Biochemist: The target is an mRNA interferase, and its partner is a 70-residue minibinder.

Target: MVKQYQIYWVILDPTLGSEINKIRPCVVISPNESNQFLNTVLIAPITSKIRNFPMRLGVVLENKSGQICFDQIRCIDKMRLKAKIAALSINDIESVKNILKEYLVN

Starting binder: MSMDLFLRGEELLAEAKRGVRDPKHRKELIKAAKEFEKYLMVPELSRAERERKAKKALDVFERLVEKYKQ

The two are predicted to dock like this:
């Protein structure tokens, strides 16, 4: 069962001119109410390339620093979710909630 | 760890794009990179099995990059 705040390997569309799929760790941000009923989920990708952009949240995944990219939220088919990597910590979840409220509500 | 393998794979792919020009060699490298990606993310395997198979595939990919790099 796919759950909110879980992190999965996700197959994103190939970049133009690339024969290799773009895979990324992505956080599921859609609520469990929709995750139970829909064939799709909302995800935010995690990048290792740290940049000073708005709507980015620092995260540590398996001792590696990265950023959750809330400027790149996508709706994807659950079939694109592959192996589960981890779940966000309670502290990271609180930070996610705060940044989403600031960005999407205000 | 899966993130170590993933990041090493991204570095090797960048090296290959910069340093391997022969189309036949690039095709062989793409095939090796796809094998690595497959094992890194396959949900049907345990985490330990994924990491073991992915590392083995990544070692093959690395050897090919070094062999074909100019």
């Amino acid at each position: 069962m796919v759950k909110q705040y879980q992190i999965y390997w996700v197959i994103l569309d190939p970049t133009l001119g690339s024969e290799i799929n773009k895979i990324r760790p992505c956080v599921v941000i859609s609520p469990n109410e929709s995750n139970q009923f829909l064939n799709t989920v909302l995800i935010a990708p995690i990048t290792s390339k740290i940049r000073n952009f708005p709507m980015r949240l620092g995260v540590v995944l398996e001792n590696k620093s990265g950023q959750i990219c809330f400027d790149q939220i996508r709706c994807i088919d659950k079939m694109r979710l592959k192996a589960k990597i981890a779940a966000l910590s309670i502290n990271d979840i609180e930070s996610v909630k705060n940044i989403l409220k600031e960005y999407l509500v205000n | 760890m899966s993130m170590d393998l993933f990041l090493r794979g991204e570095e090797l792919l960048a090296e290959a794009k910069r340093g391997v020009r022969d189309p036949k060699h690039r095709k062989e490298l793409i095939k090796a990179a796809k094998e690595f990606e497959k094992y890194l993310m396959v949900p049907e395997l345990s985490r330990a099995e994924r990491e073991r198979k992915a590392k083995k595939a990544l070692d093959v990919f690395e050897r090919l990059v070094e062999k074909y790099k100019q």

Where do they meet?

Structural biologist: The binder's helices cover target strands bearing Trp9, Ile23, Arg24 and Lys64, and loops bearing Ile20, Glu62 and Ala83. All structures and binding effects here are inferred by computation, not observed.

Biochemist: What does S2W do?

Structural biologist: Binder Ser2, in the first helix, hydrogen-bonds through its backbone to target Glu62. The mutation is expected to hurt. No reliable pose emerges, though tryptophan may be too bulky here.

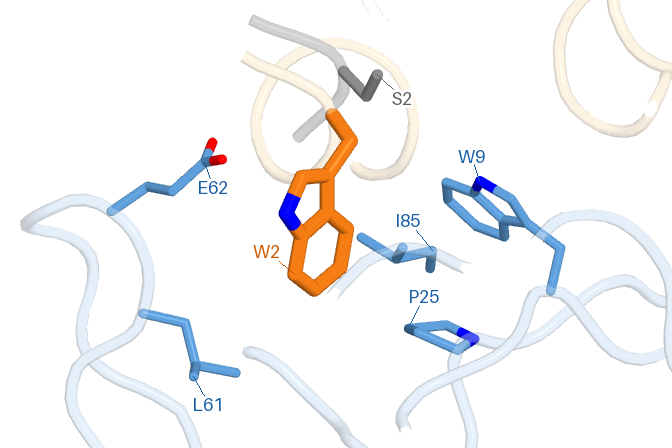
S2W near target Trp9 and Glu62, with the old side chain gray, the new one orange and target residues blue. The close-ups each come from a single predicted structure, whose polar contacts are dashed; the description keeps to bonds found in a majority of the models.

Biochemist: And L40M with R50K?

Structural biologist: Leu40, in the binder's second helix, rests on target Trp9, and Arg50, in its third, on target Ala83. This design ranks far lower. Its placement is uncertain, and neither mutation can be blamed separately.

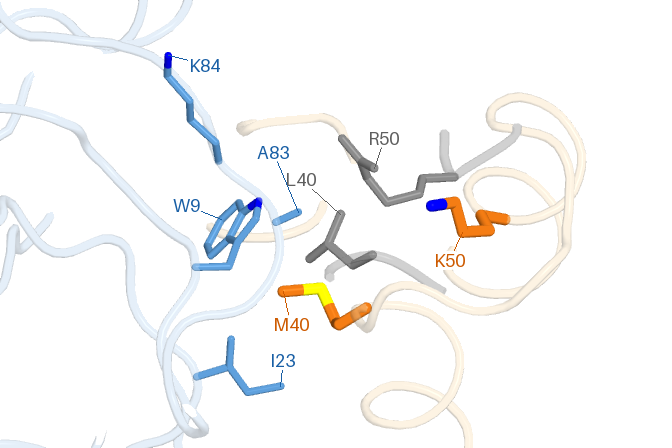
L40M and R50K, with target Trp9, Ile23, Ala83 and Lys84.

Biochemist: What about R50V alone?

Structural biologist: This replaces only the arginine against target Ala83, and the modelled interface deteriorates sharply. There is no dependable geometry, but a short, branched valine may lack the reach.

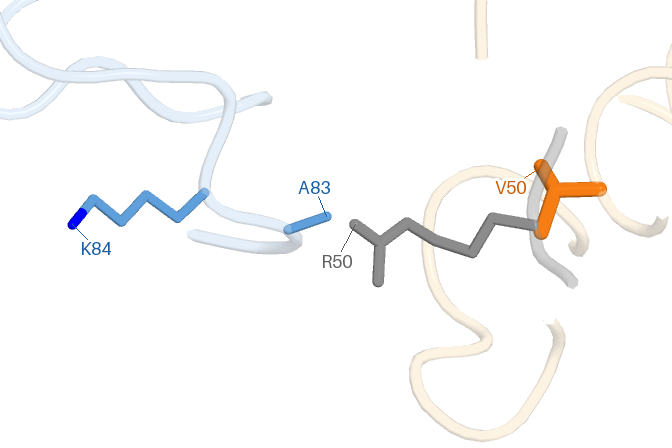
R50V beside target Ala83 and Lys84.

Biochemist: And R50Y?

Structural biologist: The same Ala83 contact is at stake, and the design ranks far lower, again without a settled pose. Since a large ring also fares poorly, arginine's flexible length or charged tip probably matters more than bulk.

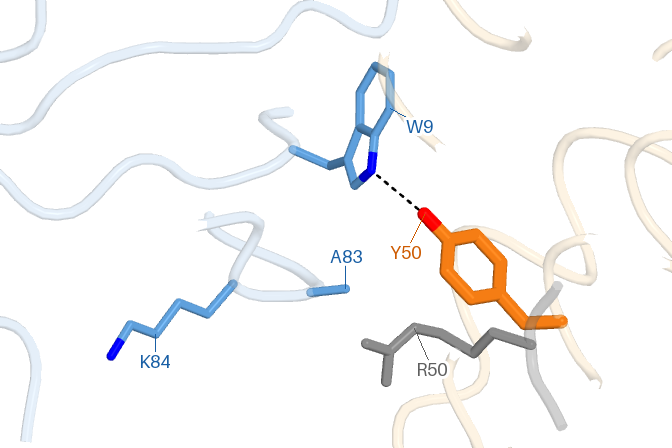
R50Y with target Trp9, Ala83 and Lys84.

Biochemist: How do F6S and L7Q fare together?

Structural biologist: In the binder's first helix, Phe6 nestles against target Trp9, Ile23 and Pro25, while Leu7 lies along target Lys64. The pair is expected to hurt. The new contacts are unclear, but both polar replacements plausibly give up hydrophobic packing.

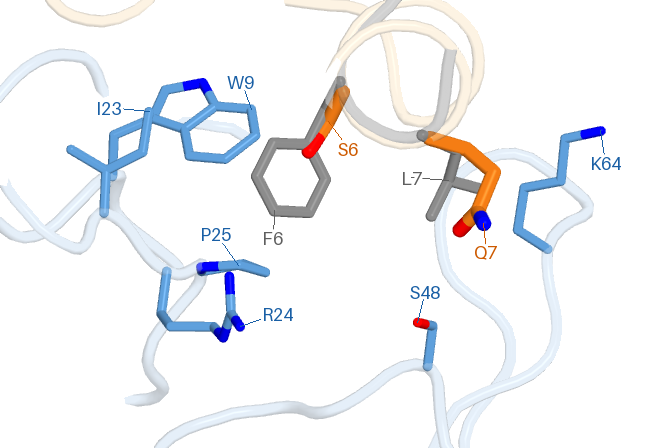
F6S and L7Q laid onto the earlier design's pose, with target Trp9, Ile23, Pro25 and Lys64.

Biochemist: What happens with R47H?

Structural biologist: Binder Arg47, in the third helix, forms a salt bridge with target Glu62. The ranking is essentially unchanged, so the starting design remains the incumbent. His47 makes no lasting contact, while binder Ser2 gains a hydrogen bond to Glu62 and binder Met3 reaches target Pro25. The bridge seems dispensable, or those gains offset its loss.

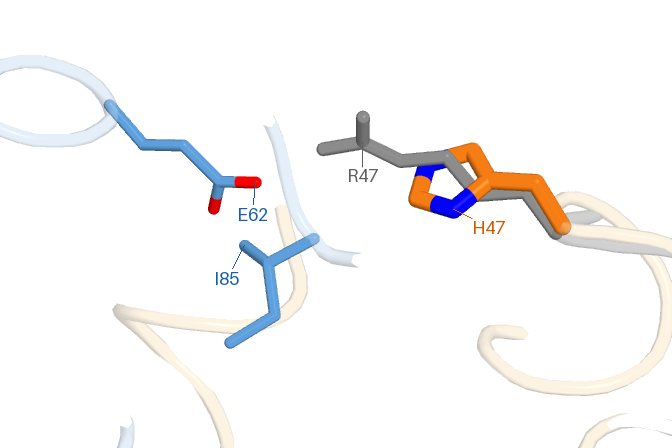
R47H near target Glu62 and Ile85.

Biochemist: And M41W?

Structural biologist: Binder Met41, in the second helix, sits among target Trp9, Ile11, Ile23 and Lys82, its backbone hydrogen-bonded to that of Ala83. The modelled interface deteriorates greatly. No convincing arrangement results; a rigid indole probably cannot fit where methionine bends into place.

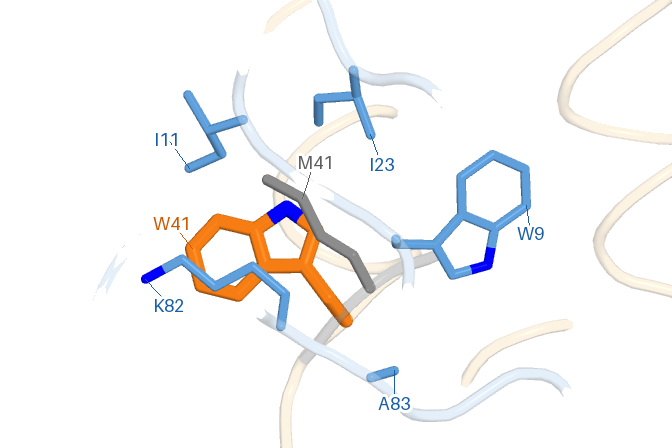
M41W among target Trp9, Ile11, Ile23, Lys82 and Ala83.

Biochemist: What about S2K?

Structural biologist: This again changes the serine whose backbone bonds to target Glu62, and it ranks far lower. The pose is unresolved, so contacts offer no explanation. Taken with tryptophan, lysine suggests a preference for something small, despite the nearby acid.

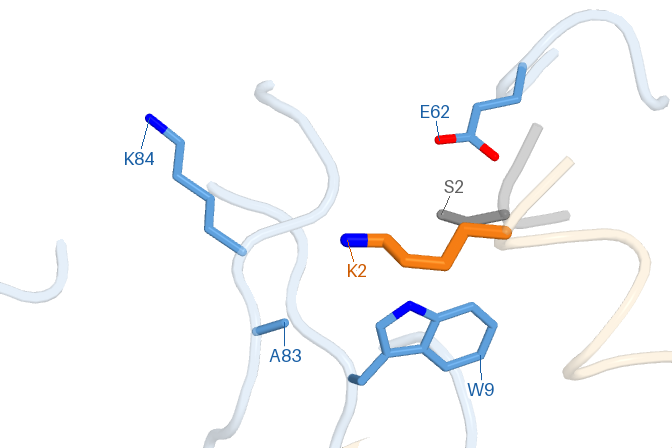
S2K with target Trp9, Glu62, Ala83 and Lys84.

Biochemist: And R47E?

Structural biologist: The arginine paired with target Glu62 becomes an acid, which is expected to hurt badly. The binder has no clear placement. Because histidine loses the bridge harmlessly, repulsion between the glutamates is the likelier cause.

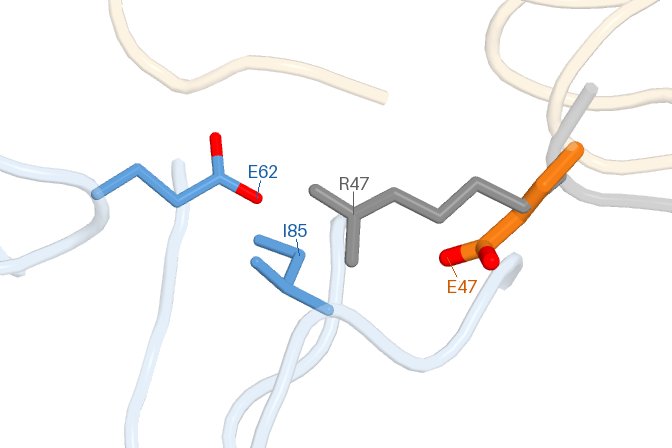
R47E near target Glu62 and Ile85.

Biochemist: What does M1S do?

Structural biologist: Met1, at the binder's amino terminus, only grazes target Glu62. The modelled interface improves greatly, and this design becomes the incumbent. Ser1 lies against Glu62 and hydrogen-bonds to it, while binder Met3 gains contact with target Pro25. A small hydroxyl side chain probably suits the carboxylate better than a long, greasy one.

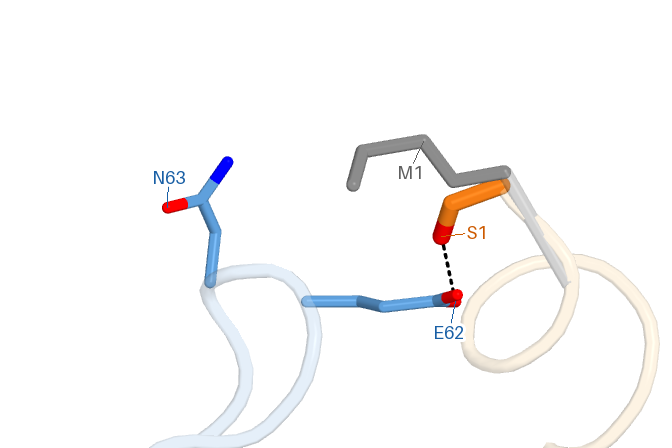
M1S beside target Glu62 and Asn63.

Biochemist: On that background, what about M3K with L40I?

Structural biologist: Binder Met3, in the first helix, touches target Trp9, Pro25, Leu61, Glu62 and Lys64, with a backbone hydrogen bond to Glu62. Binder Leu40 also meets Trp9. The design ranks far lower and lacks a trustworthy pose. Charge in a largely hydrophobic patch could be responsible, as could isoleucine's branching near the helix backbone.

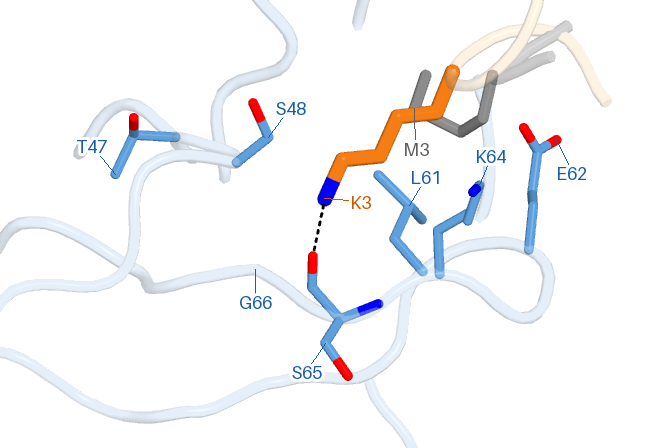
M3K with target Leu61, Glu62, Lys64 and Ser65.

Biochemist: And E10Q?

Structural biologist: Binder Glu10, in the first helix, makes a salt bridge with target Arg24. The mutation is expected to hurt. Gln10 merely brushes Arg24, and binder Met3 loses target Lys64, although binder Ser2 gains a hydrogen bond to target Glu62. Glutamine keeps roughly the same shape, so the missing charge probably matters.

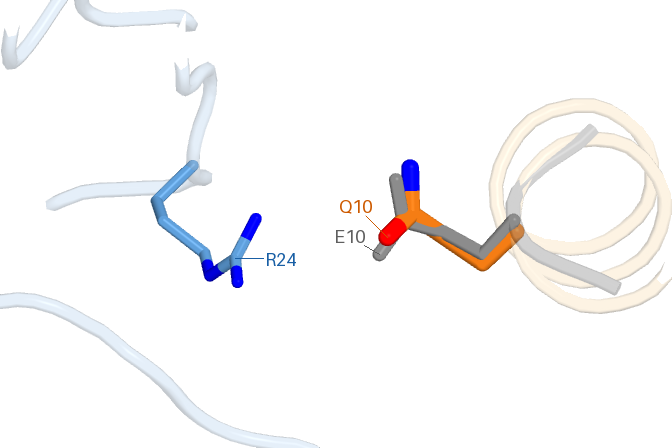
E10Q opposite target Arg24.

Biochemist: How does E37Q fare?

Structural biologist: Binder Glu37, in the second helix, leans on target Ile23. This design ranks far higher and takes over as incumbent. Gln37 keeps that contact and hydrogen-bonds to the backbone of target Asn21. An amide can donate to a backbone carbonyl whereas a carboxylate cannot, which may explain the gain.

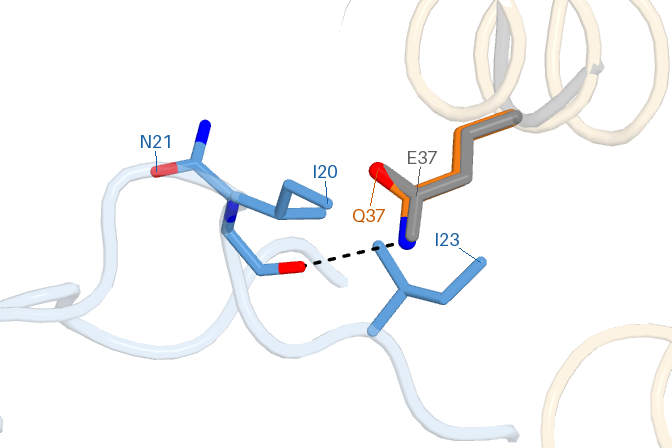
E37Q with target Ile20, Asn21 and Ile23.

Biochemist: What about D4E with F6Y?

Structural biologist: Binder Asp4, in the first helix, forms a salt bridge with target Lys64, and binder Phe6 covers target Trp9, Ile23 and Pro25. The modelled interface deteriorates. Tyr6 retains the packing and adds a hydrogen bond to Ile23's backbone, while Glu4 touches Lys64 without bridging. The lost pairing may outweigh the new bond, but neither mutation is tested alone.

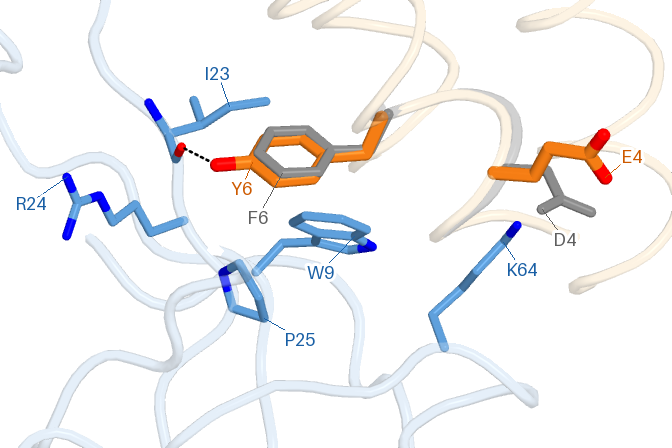
F6Y and D4E, with target Trp9, Ile23, Pro25 and Lys64.

Biochemist: And M3R?

Structural biologist: This replaces the methionine lying between target Trp9, Pro25 and the stretch around Leu61. It ranks far lower. Arg3 hydrogen-bonds to the backbones of target Leu61, Lys64 and Ser65 but leaves Trp9 and Pro25. Added polar bonds apparently cannot repay the lost hydrophobic contact, consistent with the lysine design.

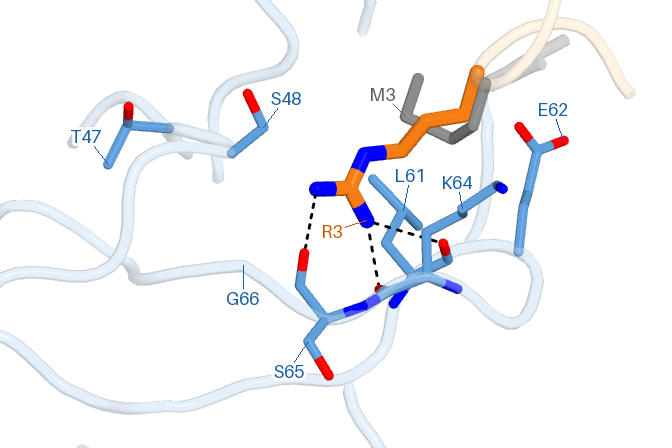
M3R with target Leu61, Glu62, Lys64 and Ser65.

Biochemist: What do V42A and R47K do together?

Structural biologist: Val42, in a binder loop, skims target Ala83, and binder Arg47 pairs with target Glu62. The combination is expected to help, and both mutations join the incumbent. Ala42 still skims Ala83, Lys47 keeps the salt bridge, and binder Pro43 loses its Ala83 contact. These contacts neither explain the gain nor assign it to one mutation.

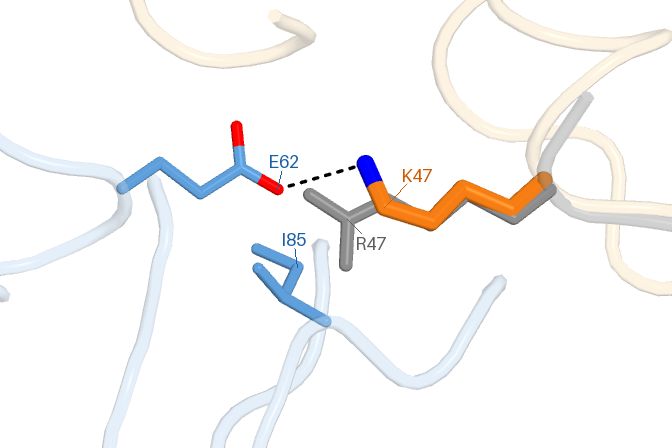
R47K near target Glu62 and Ile85.

Biochemist: And E10A with I30V?

Structural biologist: Binder Glu10 pairs with target Arg24, while Ile30, in the binder's second helix, rests against target Glu19 and Ile20. The design ranks lower. Ala10 has no stable partner, and Val30 retains only Ile20. As with E10Q, the missing salt bridge is a likely cause.

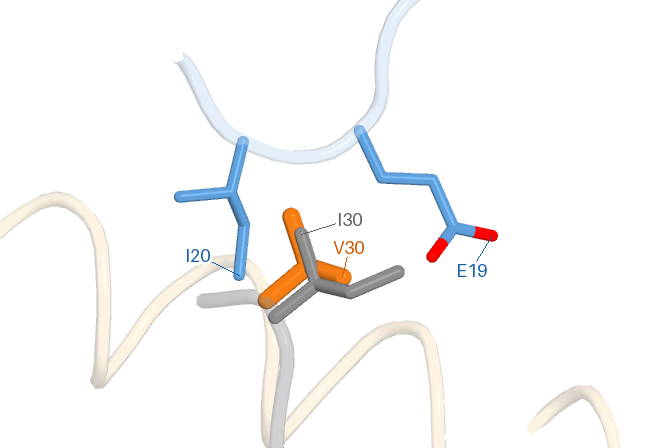
I30V from the paired design, with target Glu19 and Ile20.

Biochemist: What about I30V alone?

Structural biologist: This trims the isoleucine against target Glu19 and Ile20. It ranks about the same, and the incumbent stays. Val30 keeps both contacts, which points to E10A as the main liability in the preceding pair.

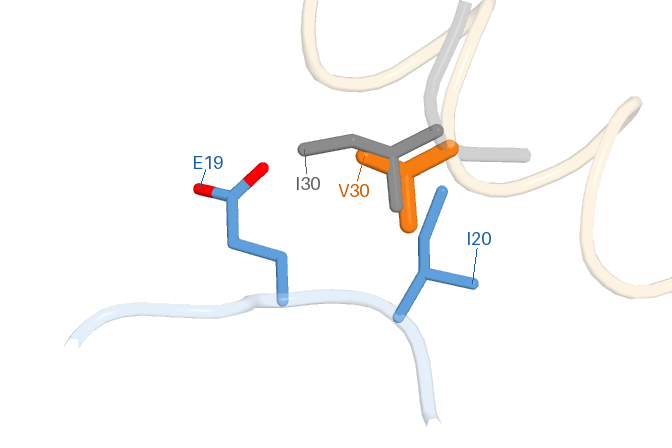
I30V beside target Glu19 and Ile20.

Biochemist: Which design ranks highest overall?

Structural biologist: The one carrying M1S, E37Q, V42A and R47K. It ranks far above the start, with a confidently predicted interface.

Its sequence: SSMDLFLRGEELLAEAKRGVRDPKHRKELIKAAKEFQKYLMAPELSKAERERKAKKALDVFERLVEKYKQ

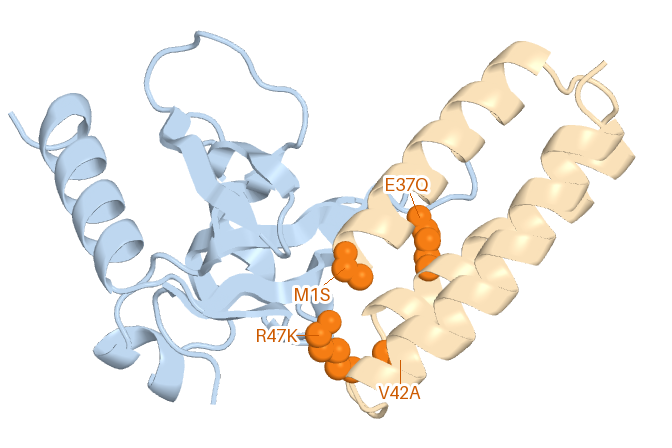
The whole final complex, with the target pale blue, the binder pale orange and side chains that differ from the start as orange spheres.

Biochemist: So what does this target want from a binder?

Structural biologist: The predictions favor a hydrophobic center, with binder Met3, Phe6, Leu40 and Met41 around target Trp9, although Phe6 and Leu40 are varied only in pairs. Around it they favor matched polar partners: binder Ser1 for target Glu62, Gln37 for the target's Asn21 backbone, Glu10 for target Arg24 and, less certainly, Asp4 for target Lys64. On the binder, they also favor a small residue at position 2 and arginine at 50, while accepting isoleucine or valine at 30 and arginine, lysine or histidine at 47.

They disfavor positive charge at binder position 3, tryptophan at 41, an acid at 37 or 47, and a neutral residue at 10. Extra hydrogen bonds look useful only when existing packing and key charge pairs survive.